# Substitutions in a minibinder against a TetR/AcrR family regulator

The starting design is an 80-residue minibinder that sits against a TetR/AcrR family transcriptional regulator C-terminal domain-containing protein from Gammaproteobacteria.

Target sequence: MLECGDPVVDQELKPDMAAKKFDKAKAGRTALSRELILRSTLAIVDSDGLEGLTIRKLAAALGVTPMAIYRHYKNKTEIEDELVDLVVGNYDVTNHEAEDWREWLAQSYLLMRKALCEHPGIIPLLNGAIYQAGNALAVMEKILAVLCRAGLPAERAARLFHTAMAYTIGAVVLMGHGSGLAATDGDDEEQLRQRKARYEVLSRNRYPKVVELAAQIASSSEDTQFLAGLRQIIRAFEK

Starting binder sequence: SITFTPDDKEPIIPDLPEDAIMNVPVFLKRKGRSRVLKFDSFRVDPAAENGEIDLKKDAPSVFADLPPGEYELDAVALEL

The two are predicted to dock like this:
Amino acid sequence: MLECGDPVVDQELKPDMAAKKFDKAKAGRTALSRELILRSTLAIVDSDGLEGLTIRKLAAALGVTPMAIYRHYKNKTEIEDELVDLVVGNYDVTNHEAEDWREWLAQSYLLMRKALCEHPGIIPLLNGAIYQAGNALAVMEKILAVLCRAGLPAERAARLFHTAMAYTIGAVVLMGHGSGLAATDGDDEEQLRQRKARYEVLSRNRYPKVVELAAQIASSSEDTQFLAGLRQIIRAFEK
Amino acid sequence: SITFTPDDKEPIIPDLPEDAIMNVPVFLKRKGRSRVLKFDSFRVDPAAENGEIDLKKDAPSVFADLPPGEYELDAVALEL
């Protein structure tokens, strides 16, 4: 009711215009840290996109000098590498159980899709060399180990890993999950309705199949359709 | 962190140390989501403060133009 950790005032005597306060213990001052820099970097990328990220903007957003950032990081590339690792670590995409390696793999990429939908600004960083991303390497290692244990030859395991990743990134990009304010309960349903309507209003004379298949095209971005496509890819690579 | 809706009229009061100049980064997200929708900071000088700090007044860009819904706000007291 009243937010926060300390005992709250009696609810029966509702205070007029009570202020909302933090529920943490007495606040301490925080020194600038790599963790705060990364959190703030992700916040800028979430709100403004990766192209909005500069050391100068990061420093200004934190109210510090660029030198203070450079005390923690050699350059922007080092921050970007750790940003990928932060997102991958937060979503823990391979920490789940399934009896069937095919379903395990499908769920891993579904969770990866959800992470990328939450932080689409990091997608351009995935296409670079990820050399300091310990969590990203651990995910890659675990997926490849599962594929090899399932009996896939090394070349096929690597191809499935990359093909499933490309499919997942493409699904995120095609869904348009880049809006900072789009994600509420019900927003997915309204977005589906709007996408369907966008196709249905087109000229039936010029685009008869797009109009005819509007519902199917609009729904192709749902979890069920993503998994159906991913399972087809997995089947194509198994023995 | 503090949960609120845009219709709330209540001040949002950070739990800040009383005796030091600081920057206060503020992170806004929808409740239950990890994506940060808005991020800004403001500077506090407790010795120059004439009234209760209200994040709606001190970090207004964070609260501008929010659609209906529940939000979570977090603030960090960063030493200068």

All structures and outcomes here come from prediction rather than measurement, so real binding may differ.

The binder's last strand runs along the target's R29–L32 loop, its F27 and F39 rest on the helix around target A43, and its R33–V36 loop reaches target D46 and E118. Its N-terminal end lies beside target K20 and F22. Each step makes one substitution in the running best, initially this design.

## Step 1: A77→K

Problem: Can the binder's last strand take a long, charged side chain through A77→K?

Solution: The variant ranks far worse. A77 makes a backbone hydrogen bond with target T30, whereas the lysine variant cannot be placed reliably on the target. Crowding or repulsion near the target's basic residues is plausible, but remains a guess.

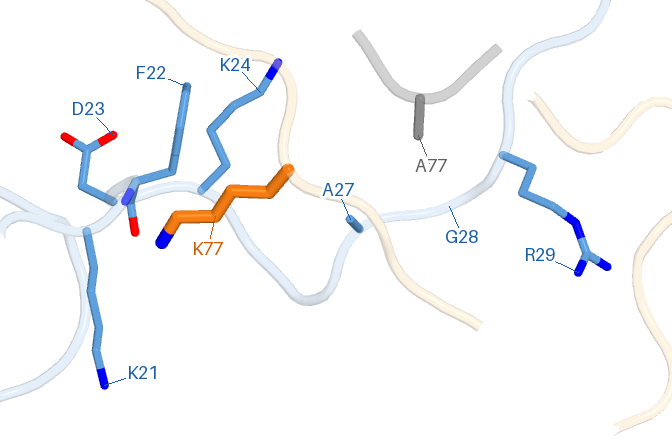
A77→K laid onto the earlier pose near target K24, A27 and R29, with the old side chain gray, the new one orange and target residues blue. Throughout, dashed lines are the polar contacts of just the one model drawn; the discussion ignores those that don't recur across predictions.

## Step 2: L55→S

Problem: What happens when L55→S makes a binder loop residue small and polar?

Solution: It is predicted to be deleterious. Neither residue touches the target consistently, but the binder shifts, bringing its K29 near the like-charged target R39. Leucine may support the binder's own shape.

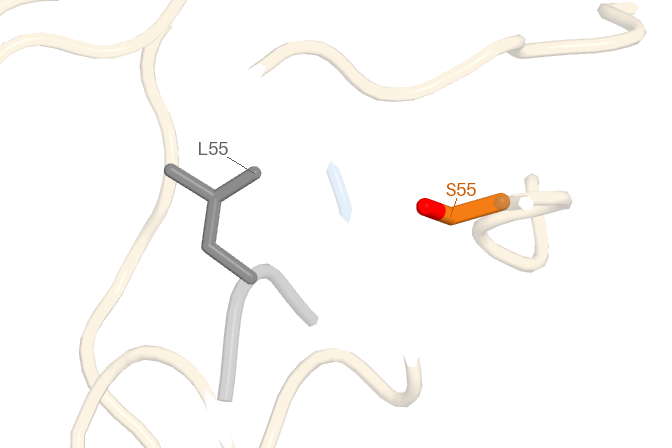
L55→S, with the old binder laid onto the new pose and no target residue close enough to draw.

## Step 3: M22→F

Problem: How does an aromatic ring fare in the third strand, with M22→F?

Solution: This ranks better and becomes the running best. Methionine has no lasting contact, while phenylalanine lies against target R29, whose flat guanidinium group can suit a ring. The binder also repositions: its I12 gains backbone hydrogen bonds with target K20 and F22, and its L37 and P67 leave target L181. Both the ring contact and the backbone pairing may contribute.

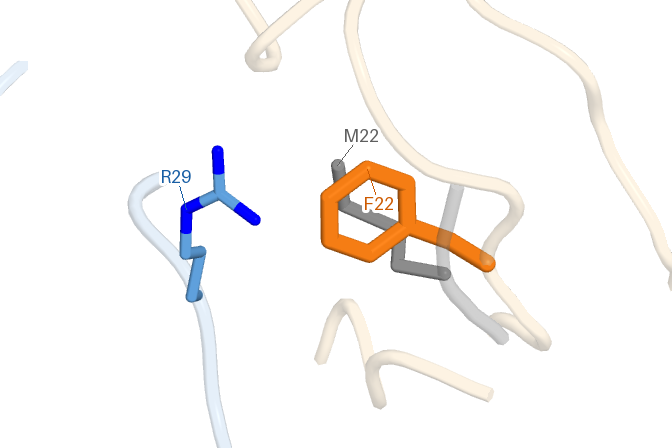
M22→F beside target R29.

## Step 4: F27→Y

Problem: Is there room for a hydroxyl further along that strand, through F27→Y?

Solution: The prediction is strongly deleterious. Tyrosine keeps phenylalanine's contacts with target R39 and A43 and adds a hydrogen bond to target S40. Yet the binder moves, and its T3 and D8 let go of target K20. The new bond apparently cannot pay for fitting a polar group here.

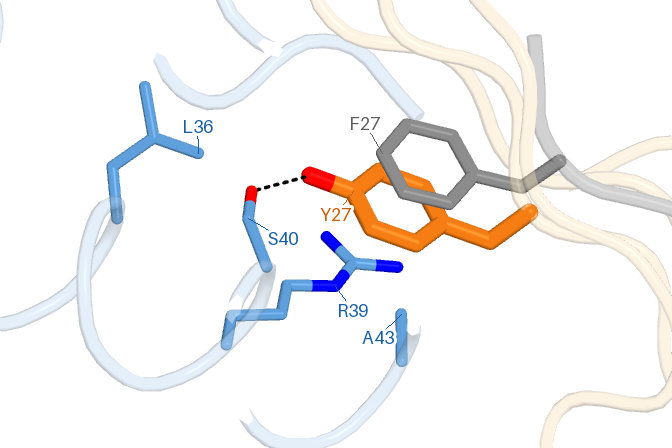
F27→Y among target L36, R39, S40 and A43.

## Step 5: R43→A

Problem: Does trimming the fourth strand with R43→A matter?

Solution: The design ranks worse. Arginine only grazes target G63, and alanine makes no regular contact. The pose changes and the binder's N-terminal contacts rearrange, but so faint a direct contact does little to explain the result.

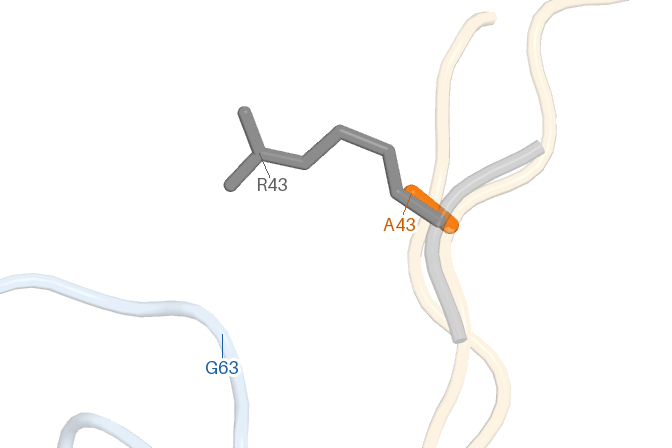
R43→A near target G63.

## Step 6: L73→G

Problem: What follows when L73→G removes a side chain from the last strand?

Solution: A deleterious effect is predicted. Leucine rests against target F22, which glycine cannot do. In the shifted pose, binder I2 also loses that ring. Less hydrophobic cover for target F22 and a floppier strand are likely costs.

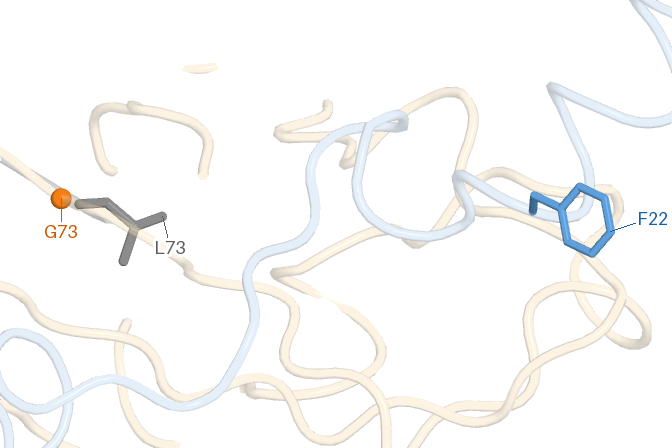
L73→G beside target F22.

## Step 7: I2→W

Problem: Does the first strand accommodate a large ring, as in I2→W?

Solution: Tryptophan ranks worse. Isoleucine nestles against target K20 and F22, whereas tryptophan merely brushes target C4, G5, M17 and A18. The binder shifts and its T3 and D8 lose their bonds to target K20, suggesting that the ring is too bulky for isoleucine's place.

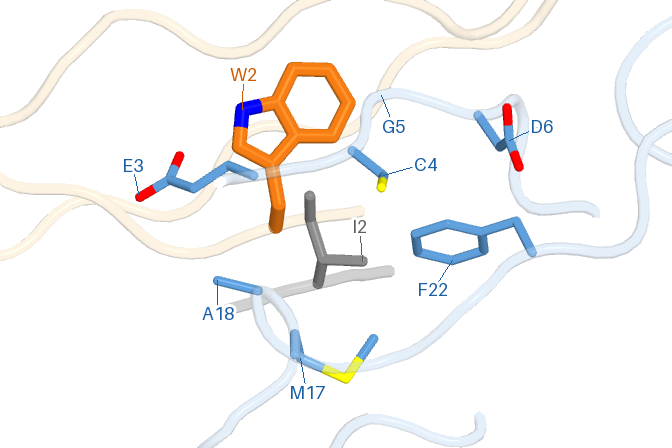
I2→W with target C4, G5, M17, A18 and F22.

## Step 8: E79→L

Problem: Can a hydrophobic residue replace an acid near the C-terminus, through E79→L?

Solution: This ranks far worse. Leucine still touches target R29 and keeps the backbone hydrogen bond with target T30, but glutamate's salt bridge to that arginine disappears and the pose moves. The charge seems to provide something that packing cannot.

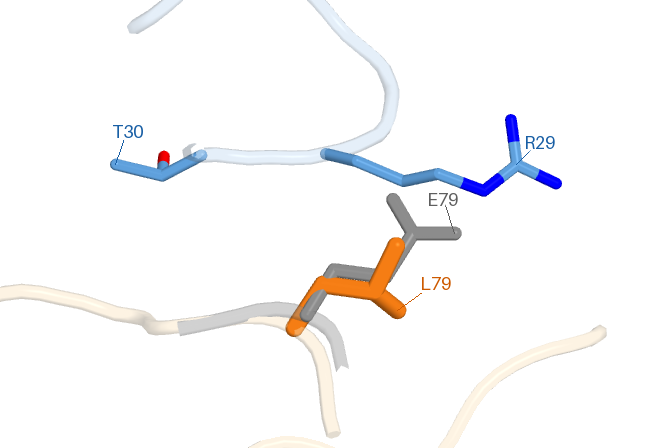
E79→L beside target R29 and T30.

## Step 9: F27→H

Problem: What does a smaller, nitrogen-containing ring do in the third strand, with F27→H?

Solution: It is predicted to be strongly deleterious. Histidine retains target A43 but loses target R39, and the binder shifts. Together with tyrosine, this suggests that the site prefers a wholly nonpolar ring of phenylalanine's size.

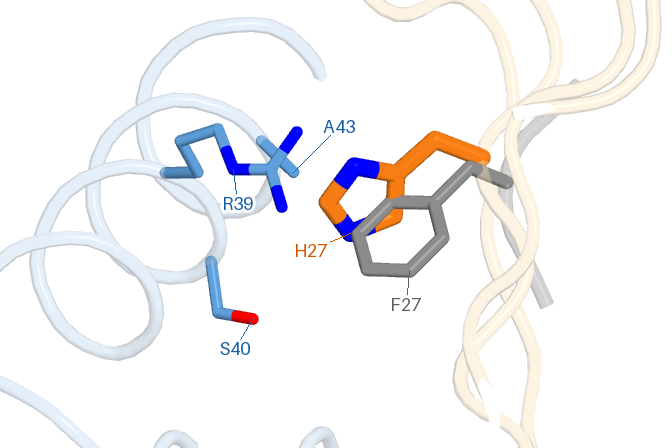
F27→H near target R39, S40 and A43.

## Step 10: P14→L

Problem: How does the second strand respond to P14→L?

Solution: The substitution is predicted to be beneficial, giving a new running best. Both residues contact target F22, but leucine may fit the ring more easily, and its backbone suits a strand better. Nearby, binder E10 gains a salt bridge to target K20, while binder I12 loses its backbone bond to that lysine.

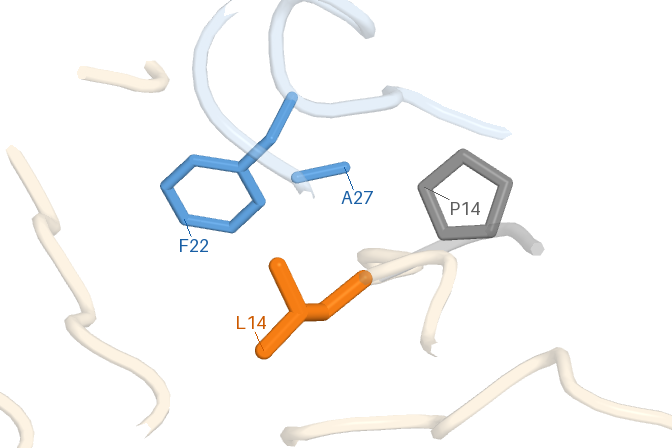
P14→L near target F22 and A27, with the old binder laid onto the new pose.

## Step 11: N23→G

Problem: What is the effect of removing an amide from the third strand with N23→G?

Solution: The variant ranks worse. Asparagine hydrogen-bonds to the backbone of target A61 and L62 and lies against target L62 and G63; glycine keeps none of this. The amide probably satisfies backbone groups exposed at the end of that helix.

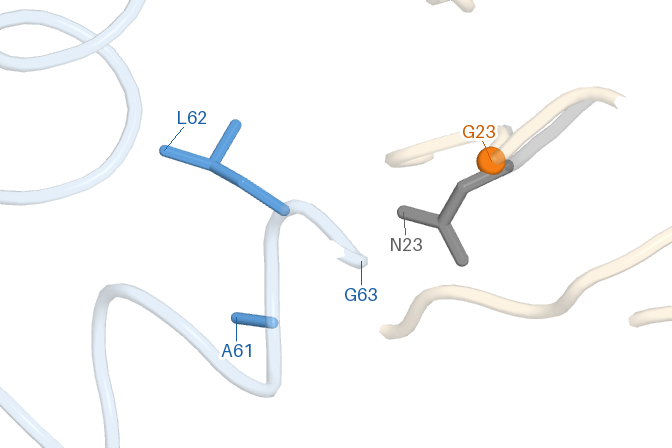
N23→G beside target A61, L62 and G63.

## Step 12: L78→F

Problem: Will the last strand take a larger hydrophobe, through L78→F?

Solution: The prediction is neutral, so leucine stays. It contacts target A31, L32, L36 and L62; phenylalanine keeps L32 and L36 and trades the others for target V64. This greasy patch appears to accept either shape.

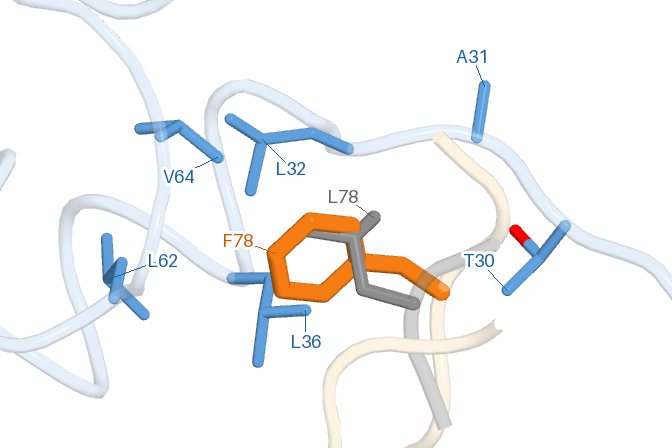
L78→F among target A31, L32, L36, L62 and V64.

## Step 13: L78→P

Problem: And what of proline at the same position, L78→P?

Solution: Proline ranks far worse. Of leucine's partners it reaches only target L36, and binder V76 loses contact with target T30. Unlike leucine or phenylalanine, proline is probably too short to fill the patch, and it may distort the strand.

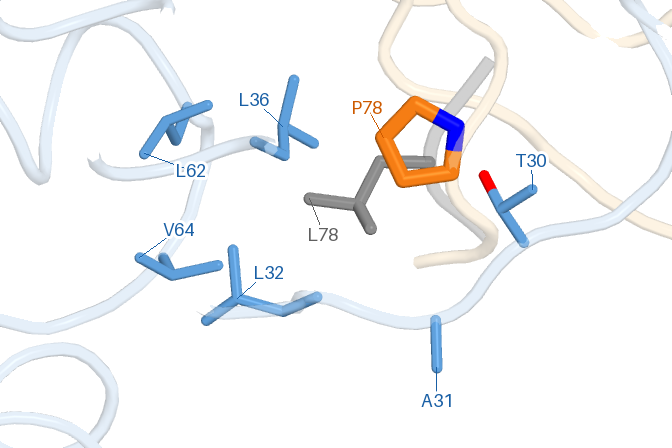
L78→P with target T30, A31, L32, L36, L62 and V64.

## Step 14: F39→K

Problem: How does swapping a ring for a charge, F39→K, affect the fourth strand?

Solution: A strongly deleterious outcome is predicted. Phenylalanine sits among target S40, A43, I44 and A61. Lysine keeps A43 and I44, and gains a hydrogen bond to target S47 and a salt bridge to target D48. These polar links evidently fail to replace a ring filling the space between helices.

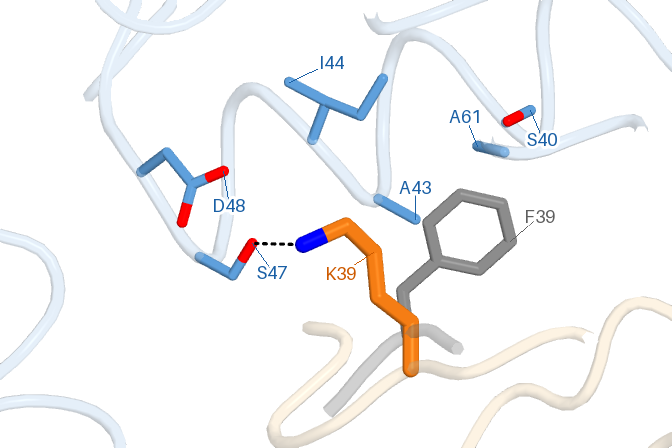
F39→K among target S40, A43, I44, S47, D48 and A61.

## Step 15: D74→G

Problem: What does D74→G do to the last strand?

Solution: It ranks worse. Aspartate forms a salt bridge with target R39, while glycine only skims target F22 and R39. Further along, binder E79 loses its backbone bond with target T30, so lost charge and a looser strand may both count.

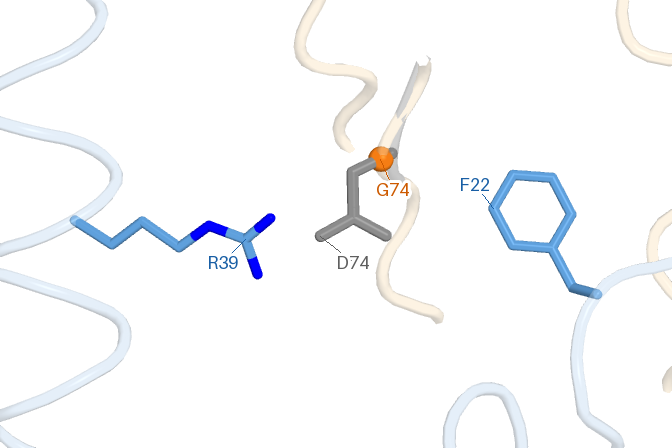
D74→G near target F22 and R39.

## Step 16: F22→L

Problem: Can an aliphatic side chain stand in for the binder's ring, through F22→L?

Solution: Leucine is predicted to be deleterious. It still touches target R29, but neighbouring binder N23 loses contacts with target A61, L62 and G63. Since methionine also ranks below phenylalanine, the ring's shape seems to matter beyond hydrophobicity.

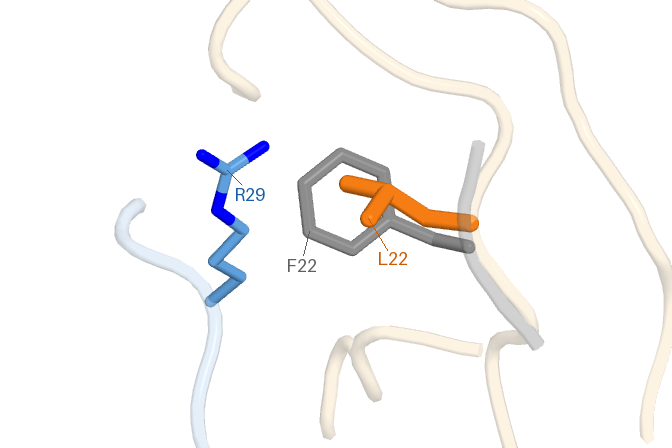
Binder F22→L beside target R29.

## Step 17: P17→D

Problem: How does an acid fare in the loop after the second strand, with P17→D?

Solution: The design ranks worse. Proline leans on target R29, whereas aspartate forms no stable contact despite its complementary charge. Proline's packing and its hold on the loop's shape are probably worth more.

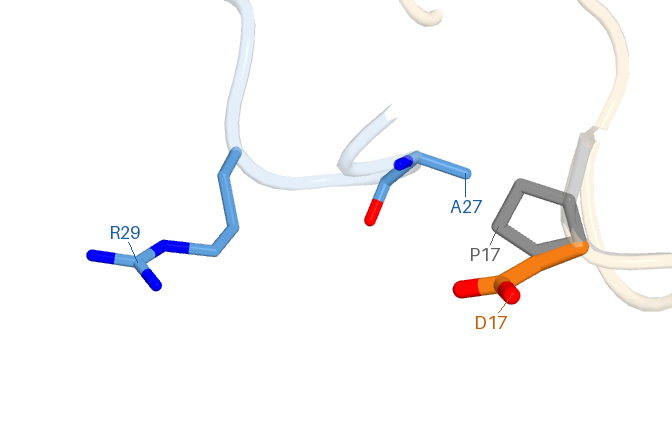
P17→D near target A27 and R29.

## Step 18: D15→E

Problem: What comes of lengthening an acid in the second strand, through D15→E?

Solution: This is predicted to be neutral and is not carried forward. Aspartate hardly reaches target K21, K24 and A27, while glutamate forms salt bridges with both lysines. Such pairs may gain little if water already solvates them well.

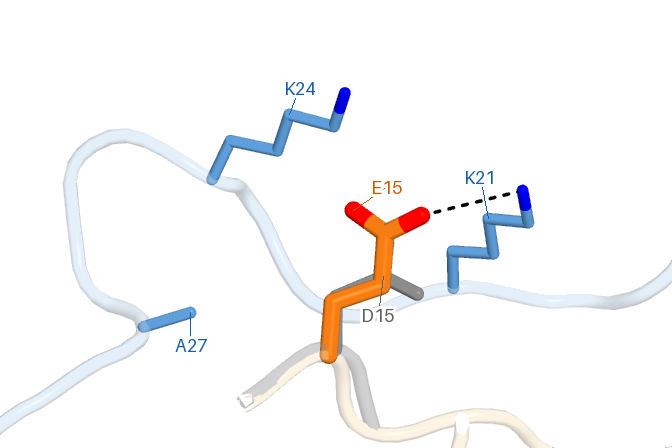
D15→E with target K21, K24 and A27.

## The final design

The overall best carries M22→F and P14→L. It ranks far better than the start, and its interface is predicted with confidence.

Final binder sequence: SITFTPDDKEPIILDLPEDAIFNVPVFLKRKGRSRVLKFDSFRVDPAAENGEIDLKKDAPSVFADLPPGEYELDAVALEL

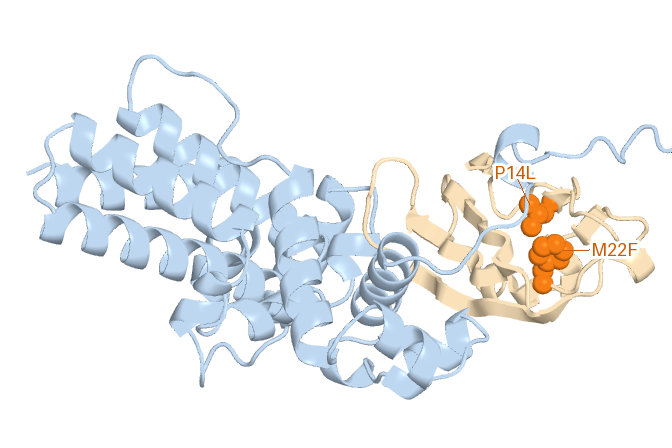
The final complex, with the target pale blue, the binder pale orange and the substituted side chains at binder positions 14 and 22 as orange spheres.

## What this target wants from a binder

The predictions favor nonpolar rings at binder F27 and F39 against the helix around target A43, and leucine or phenylalanine at binder 78 for the patch around target L32 and L36. Around target F22, they favor aliphatic side chains at binder I2, L14 and L73.

Target R29 is best served by binder F22 and P17 for packing and E79 for charge. Binder D74 supplies an acid for target R39, and binder N23 an amide for the backbone of target A61 and L62. The binder's R33–V36 loop also contacts the target, but no step tests it.

The predictions argue against polar replacements for binder F27 and F39, lysine at binder 77, proline at 78 and tryptophan at 2. They also discourage trimming binder L55 or R43, even though both have little direct contact when tested. An added hydrogen bond or salt bridge does not by itself make a design rank better, particularly when it costs existing packing.